# Mutating a nanobody against a Streptomyces DUF6907 protein

The target is a DUF6907 domain-containing protein from Streptomyces: MTWPRSLAIDTVDHGTVVVPEPRWCTGHGWQVTPYLADVTHYSVPVKAAAMTEGHGLVEVMRARISHAPYAVKQPEPYPVVSVSADIHLDLDPAEARQVARALRVAALRLEQIAVEAARLRGGEGR

The starting nanobody, numbered sequentially like the target: QVQLQESGGGLVQAGGSLRLSCAVSGITVRNASMYWYRQAPGKQRELVAIINHKGTIRYADSAKGRFTISRDNTKNTVYLQMDNLKPEDTAVYYCNADLMGDPYWGQGTQVTVSS

In silico complex, binder last:
């Protein structure tokens, strides 16, 4: 039993279309009438962060399994791992060690989501 | 804390031009898909333009040839240049950022085009 199996999405360029929805997708309430080519499935995120005294919570990485099945310019025949890691901070040495520990957690969590993405690609070919 | 702040709206005569700005903090616009939407009274919010995280630009049919979306990564700002404005373009214009499925919205800026 596959669940959920499909979803109706209003698009700018193709009206309302019925598309397959992967079980790992958390939904599309965030997309307001996308182009068909921009329809994107995302998993729940994995994150890594450090609590620092001077900068508070510093998120060092966010990653999701993602798939844009109708992308034309840069086709995505399989799910990929989308990663955002964008920090630029002046840290004291203690804060730098806190961020370094978070980066090690980020590396482990990225490996875990990469393994999961590979498993999903094996179930759908490559 | 992610914040999107639109500016540049106002009252303009038909045929005129406006440039909307969306100043973004808390995320890097280069990494997000950036959208302009608009909503006229009594109508559904509709997409006007997108510049996605891969650099692809798209326009709704109502905007093609008249509107131009762009971004300035050094100012972390997205723009909507609106030329040859028509009364039908009257709406609240919203900036929206999508970072890997996590949406952020501005408060909107009013554009009013008089005949």
């Amino acid at each position: 039993m596959t669940w959920p199996r499909s979803l109706a999405i209003d698009t700018v360029d193709h009206g309302t279309v019925v598309v397959p929805e992967p079980r790992w997708c958390t939904g599309h309430g965030w997309q307001v009438t996308p182009y068909l080519a921009d329809v994107t499935h995302y998993s729940v995120p994995v994150k890594a962060a450090a609590m620092t005294e001077g900068h508070g919570l510093v998120e060092v990485m966010r990653a999701r399994i993602s798939h844009a099945p109708y992308a034309v310019k840069q086709p995505e025949p399989y799910p990929v791992v989308s990663v955002s890691a964008d920090i630029h901070l002046d840290l004291d040495p203690a804060e730098a060690r806190q961020v370094a520990r978070a980066l090690r957690v980020a590396a482990l969590r990225l490996e875990q989501i990469a393994v999961e993405a590979a498993r999903l690609r094996g179930g759908e070919g490559r | 804390q992610v914040q999107l702040q639109e500016s540049g709206g106002g009252l303009v005569q038909a045929g005129g031009s406006l440039r909307l700005s969306c100043a973004v903090s808390g995320i890097t616009v280069r990494n997000a898909s950036m959208y302009w939407y608009r909503q006229a009274p009594g109508k559904q919010r509709e997409l006007v333009a997108i510049i996605n995280h891969k650099g692809t630009i798209r326009y709704a049919d109502s905007a093609k040839g008249r509107f131009t979306i762009s971004r300035d990564n050094t100012k972390n700002t997205v723009y909507l240049q609106m030329d040859n404005l028509k009364p039908e373009d009257t709406a609240v214009y919203y900036c929206n950022a999508d970072l890997m499925g996590d949406p952020y919205w501005g408060q909107g800026t009013q554009v009013t085009v008089s005949s």

Every structure and outcome here is a prediction, and nothing has been measured.

## Round 1: leucine in place of Met100

Problem: What does a branched hydrophobic side chain do here in the CDR3 loop?

Solution: The mutation is predicted to be harmless. Leucine keeps the backbone hydrogen bond to target Arg64 and packs on Arg62, Ser82, Val83 and Ser84, but loses methionine's packing on Tyr42, Ala63 and Arg64. New hydrogen bonds elsewhere may compensate. The starting design remains the template, the best design so far.

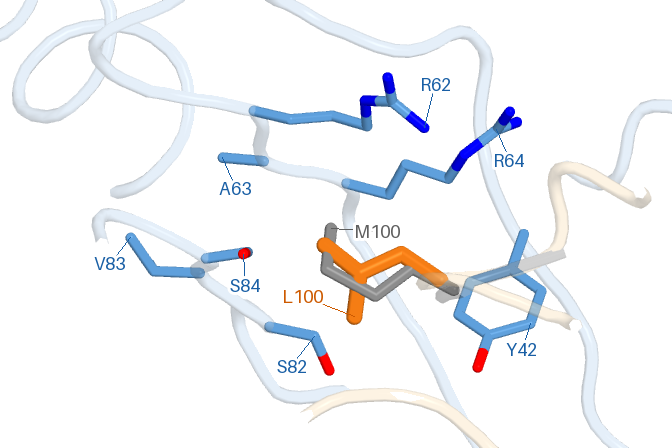
Leucine (orange) in place of Met100 (gray), with target residues (blue) including Tyr42, Arg62 and Ser82. Only one of the repeated predictions is pictured each time, with dashes for its possible hydrogen bonds; the discussion ignores those that don't recur across predictions.

## Round 2: glycine in place of Leu99, leucine in place of Gly101

Problem: Can these CDR3 residues trade places?

Solution: The variant is predicted to bind far worse. Both originals only graze the target, and the variant has no reliable pose, so contacts cannot explain the loss. The loop's shape may be disturbed.

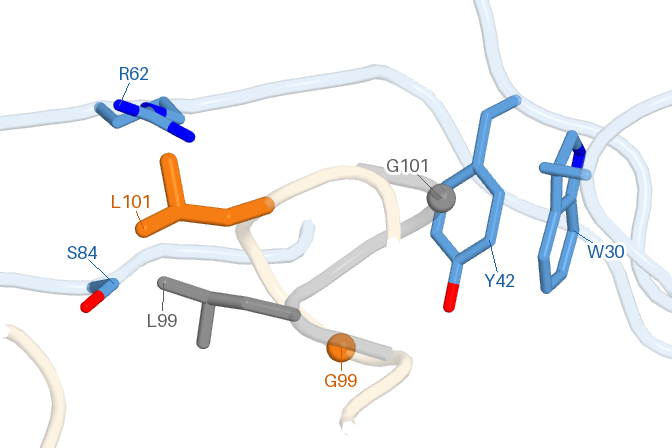
Gly99 and Leu101 overlaid on the template's pose, near target Trp30, Tyr42, Arg62 and Ser84.

## Round 3: arginine in place of Lys54, proline in place of Met100

Problem: How does a conservative CDR2 mutation fare alongside a stiffer CDR3?

Solution: The modelled interaction gets much weaker, with no dependable pose. In the template, Lys54 forms a salt bridge with target Glu76. Arginine keeps that charge, so suspicion falls on proline, which restricts the backbone where it bonds to target Arg64. Neither is tested alone.

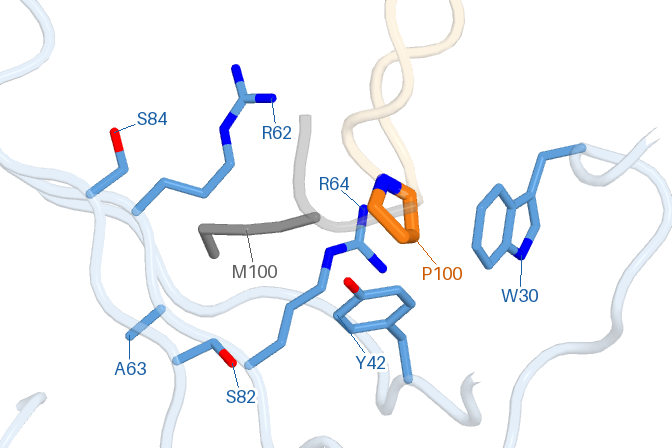
Proline in place of Met100, overlaid on the template's pose near target Tyr42 and Arg64.

## Round 4: phenylalanine in place of Gly101

Problem: Does an aromatic ring suit this CDR3 position?

Solution: It is predicted to be very harmful. Gly101 lightly brushes target Trp30, Tyr42 and Arg64, while the variant cannot be placed confidently. The loop probably needs glycine's small size or backbone freedom.

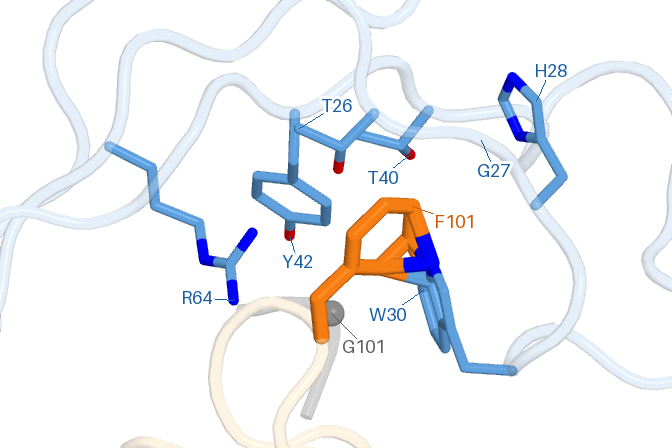
Phenylalanine in place of Gly101, near target Trp30, Tyr42 and Arg64.

## Round 5: glycine in place of Asp98, tyrosine in place of Asp102

Problem: What happens when two CDR3 acids become neutral?

Solution: Predicted binding is far worse, and no convincing pose emerges. In the template, Asp98 rests on target Trp30, and Asp102 forms salt bridges with target Arg62 and Arg64. Losing those bridges is a plausible cause, though glycine may also loosen the loop.

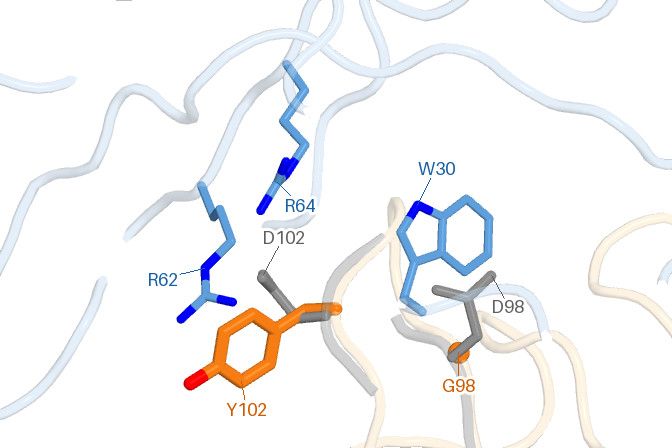
The Gly98 and Tyr102 mutations, with target Trp30, Arg62 and Arg64.

## Round 6: glutamate in place of Asp102

Problem: Does the length of this CDR3 acid matter?

Solution: The modelled interaction is about the same. Glutamate keeps the salt bridge to target Arg64 but loses the one to Arg62, suggesting that charge matters more than exact reach. The template keeps aspartate.

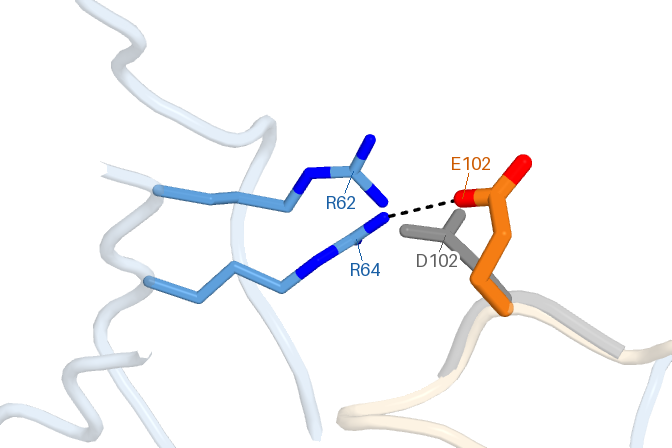
Glutamate in place of Asp102, with target Arg62 and Arg64.

## Round 7: glutamate in place of Thr56

Problem: What does a negative charge do in CDR2?

Solution: It is predicted to be helpful and joins the template. Threonine hardly reaches target Lys73, whereas the longer glutamate packs against it. Binder Asn52 also gains a hydrogen bond to target Asp38. These gains apparently outweigh Glu56's closeness to the like-charged Asp38 and a lost contact between binder Leu47 and target Val12.

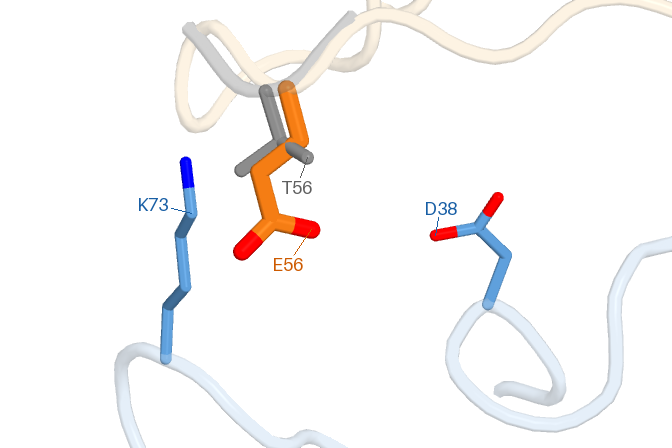
Glutamate in place of Thr56, with target Asp38 and Lys73.

## Round 8: serine in place of Asp98, isoleucine in place of Met100

Problem: How does CDR3 take a small polar residue and a branched one?

Solution: The modelled interaction gets stronger, and both mutations carry forward. Serine, like aspartate, rests on target Trp30. Isoleucine keeps the backbone bond to target Arg64 and packs on a narrower patch: Tyr42, Arg62, Ala63 and Ser82. Binder Leu47, Leu99 and Asp102 gain packing on target Val12, Ser84 and Arg62, respectively. The loop may sit better, but neither mutation can be credited alone.

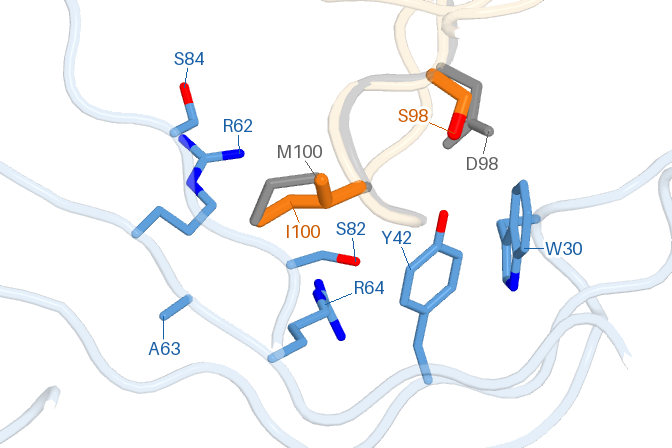
The Ser98 and Ile100 mutations, with target Trp30, Tyr42, Arg62 and Ser82.

## Round 9: lysine in place of Thr28, tryptophan in place of Leu99

Problem: What do a positive charge in CDR1 and a ring in CDR3 bring?

Solution: The pair is predicted to be harmful. Lysine turns a hydrogen bond with target Asp86 into a salt bridge, and tryptophan still packs on target Ser84. Binder Asp102 loses its packing on target Arg62, but the contacts offer no clear explanation.

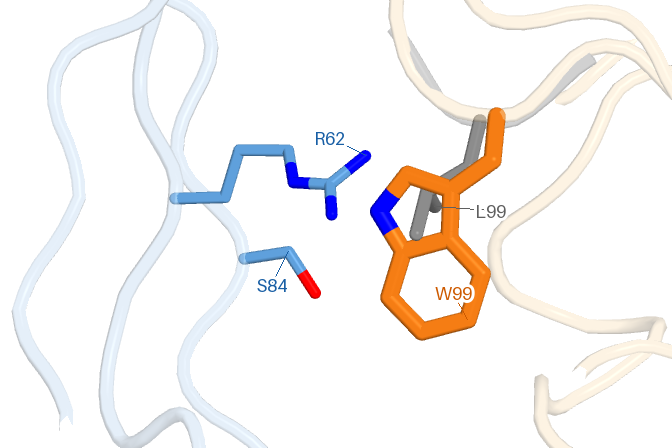
Tryptophan in place of Leu99, with target Arg62 and Ser84.

## Round 10: leucine in place of Arg58, glutamine in place of Gly101

Problem: Does a more hydrophobic CDR2 go with a more polar CDR3?

Solution: This design is predicted to bind much worse and lacks a trustworthy pose. Leucine cannot reproduce Arg58's salt bridge to target Asp38, and glutamine adds bulk where phenylalanine fares badly. Both may contribute.

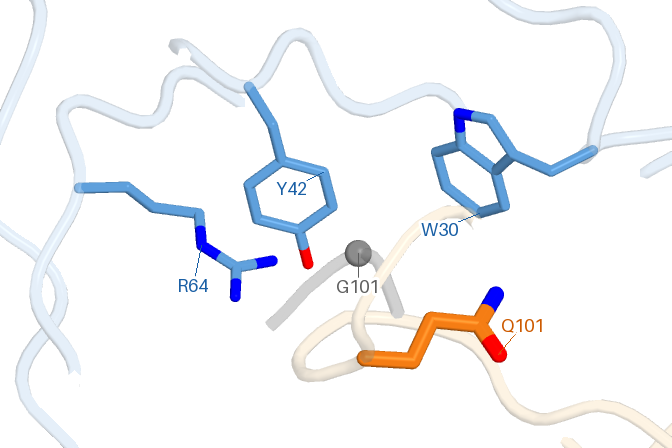
Glutamine in place of Gly101, with target Trp30, Tyr42 and Arg64.

## Round 11: proline in place of Thr28, asparagine in place of Gly101

Problem: What about a rigid CDR1 residue with a short CDR3 amide?

Solution: The modelled interaction gets weaker. Proline touches target Asp86 without threonine's hydrogen bond. Asparagine hydrogen-bonds to target Trp30 and packs on Tyr42 and Arg64, but the binder's framework loses Tyr37's hydrogen bond and Trp105's packing at target Val32. New local contacts may come at the expense of the wider fit.

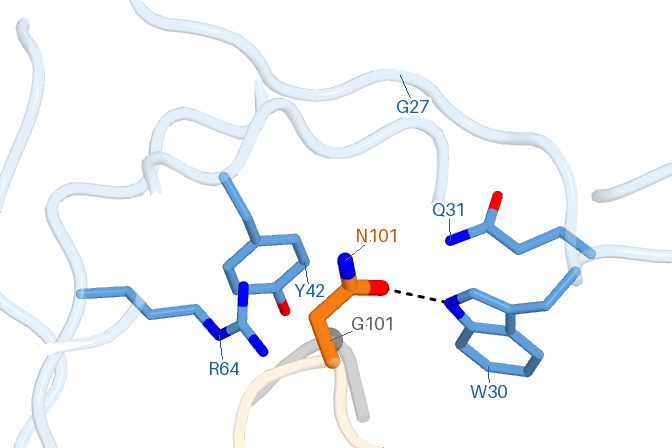
Asparagine in place of Gly101, with target Trp30, Tyr42 and Arg64.

## Round 12: isoleucine in place of Arg58

Problem: How does a hydrophobic mutation fare alone at this CDR2 position?

Solution: It is predicted to be harmful. Isoleucine still lies against target Tyr35, but target Asp38 loses both the salt bridge and its hydrogen bond from binder Asn52. That polar network appears to matter.

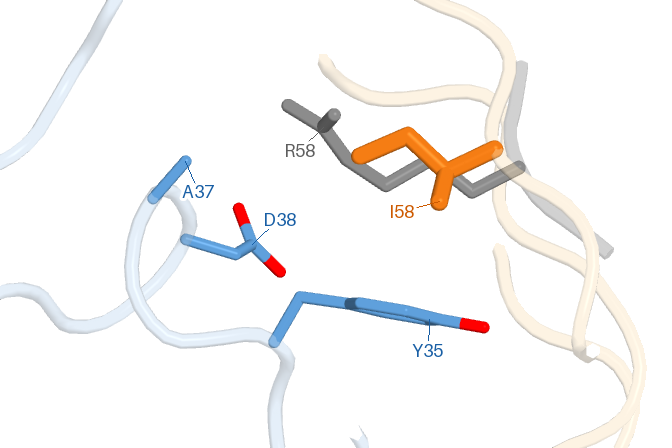
Isoleucine in place of Arg58, with target Tyr35, Ala37 and Asp38.

## Round 13: valine in place of binder Tyr35, tryptophan in place of Tyr104

Problem: What follows from shrinking a CDR1 side chain and enlarging one in CDR3?

Solution: The variant is predicted to bind better and becomes the template. Valine gives up tyrosine's faint contact with target Trp30. Tryptophan only skims target Arg62, to which Tyr104 is hydrogen-bonded in the preceding template. Contacts do not explain this gain.

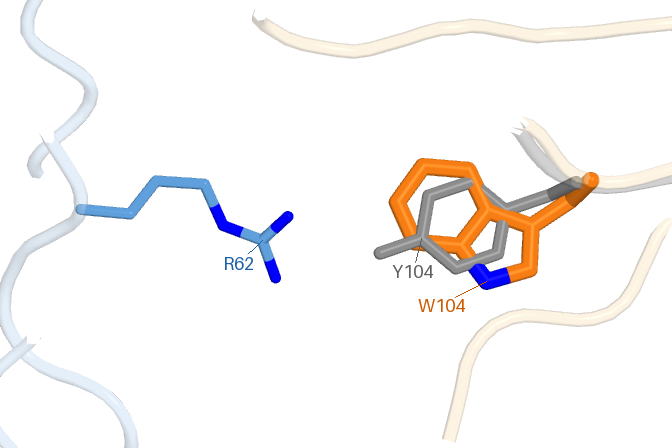
Tryptophan in place of Tyr104, with target Arg62.

## Round 14: glutamate in place of both Ile100 and Asp102

Problem: Does a more acidic CDR3 suit the target?

Solution: The modelled interaction gets far weaker. Glu100 gains a salt bridge to target Arg64 but loses isoleucine's packing, which in this template includes Ser82, Val83 and Ser84. Glu102 bridges only to Arg62, and binder Thr28 and Asn31 lose their hydrogen bonds to target Asp86. Since Glu102 alone is predicted to be harmless in round 6, Glu100 is the likelier cause.

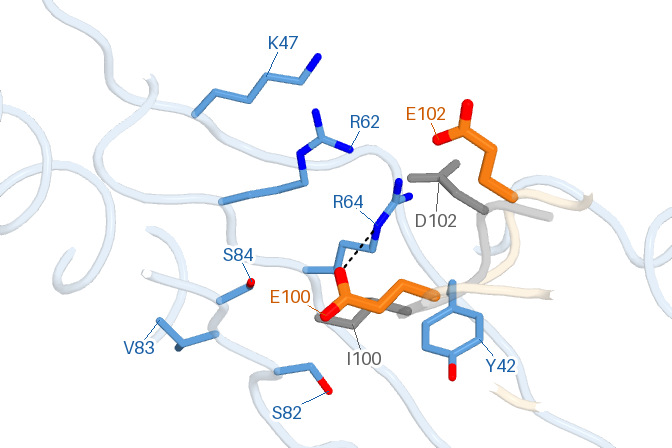
The Glu100 and Glu102 mutations, with target Arg62, Arg64, Ser82 and Ser84.

## Round 15: alanine in place of Arg58, glycine in place of Asp102

Problem: How do small, neutral residues fare at these CDR2 and CDR3 positions?

Solution: They are predicted to be very harmful, leaving no reliable pose. Neither can form the template's salt bridges, from Arg58 to target Asp38 and from Asp102 to target Arg62 and Arg64, which probably explains the drop.

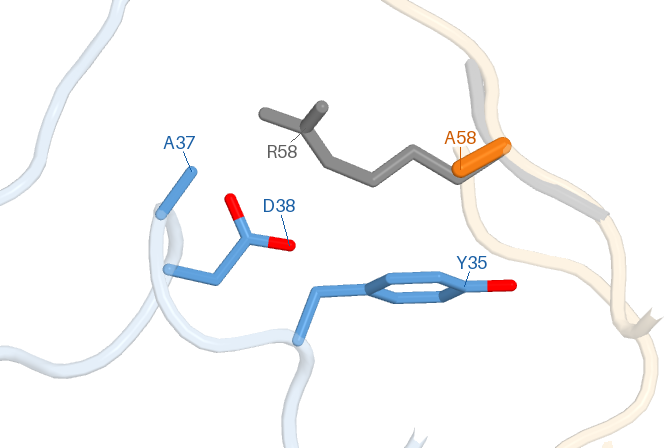
Alanine in place of Arg58, overlaid on the template's pose near target Tyr35 and Asp38.

## Round 16: tyrosine in place of Leu99, serine in place of Asp102

Problem: What do two hydroxyl groups offer CDR3?

Solution: Predicted binding is much worse. Tyrosine adds a hydrogen bond to target Ser84 but loses leucine's packing on Arg62. Serine offers a hydrogen bond to target Arg64 instead of salt bridges, and binder Asn31 lets go of target Asp86. The missing charge is a likely, though unisolated, cause.

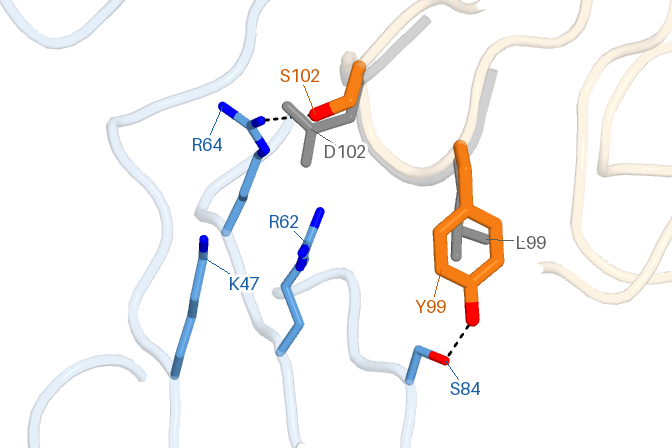
The Tyr99 and Ser102 mutations, with target Arg62, Arg64 and Ser84.

## The final design and what the target wants

The best design comes from round 13. It carries Val35, Glu56, Ser98, Ile100 and Trp104, and is predicted to bind far better than the start: QVQLQESGGGLVQAGGSLRLSCAVSGITVRNASMVWYRQAPGKQRELVAIINHKGEIRYADSAKGRFTISRDNTKNTVYLQMDNLKPEDTAVYYCNASLIGDPWWGQGTQVTVSS

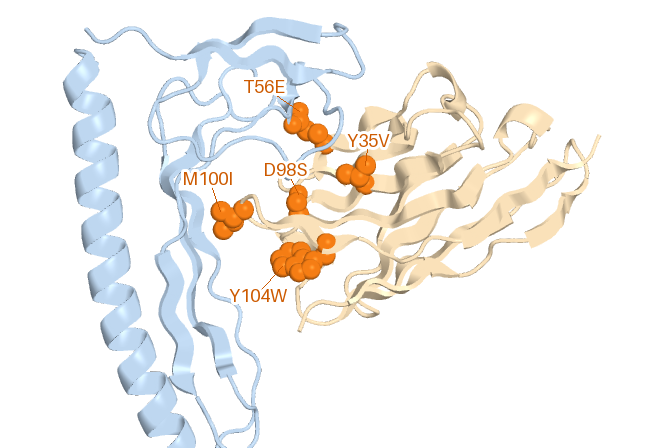
The final complex, with the target pale blue, the binder pale orange and mutated side chains as orange spheres.

In CDR3, the predictions favor a hydrophobic residue at 100 against target Tyr42 and the Ser82 to Ser84 strand, glycine at 101, and an acid at 102 facing target Arg62 and Arg64. In CDR2, they favor arginine at 58 for target Asp38 and glutamate at 56 beside target Lys73.

The best model also keeps binder Thr28 and Asn31 hydrogen-bonded to target Asp86, Lys54 paired with target Glu76, and hydrophobic framework residues against target Val32 and Tyr35.

The predictions argue against enlarging Gly101 or removing Arg58's charge. On the evidence of paired mutations, they also disfavor a neutral residue at 102 and proline or glutamate at 100.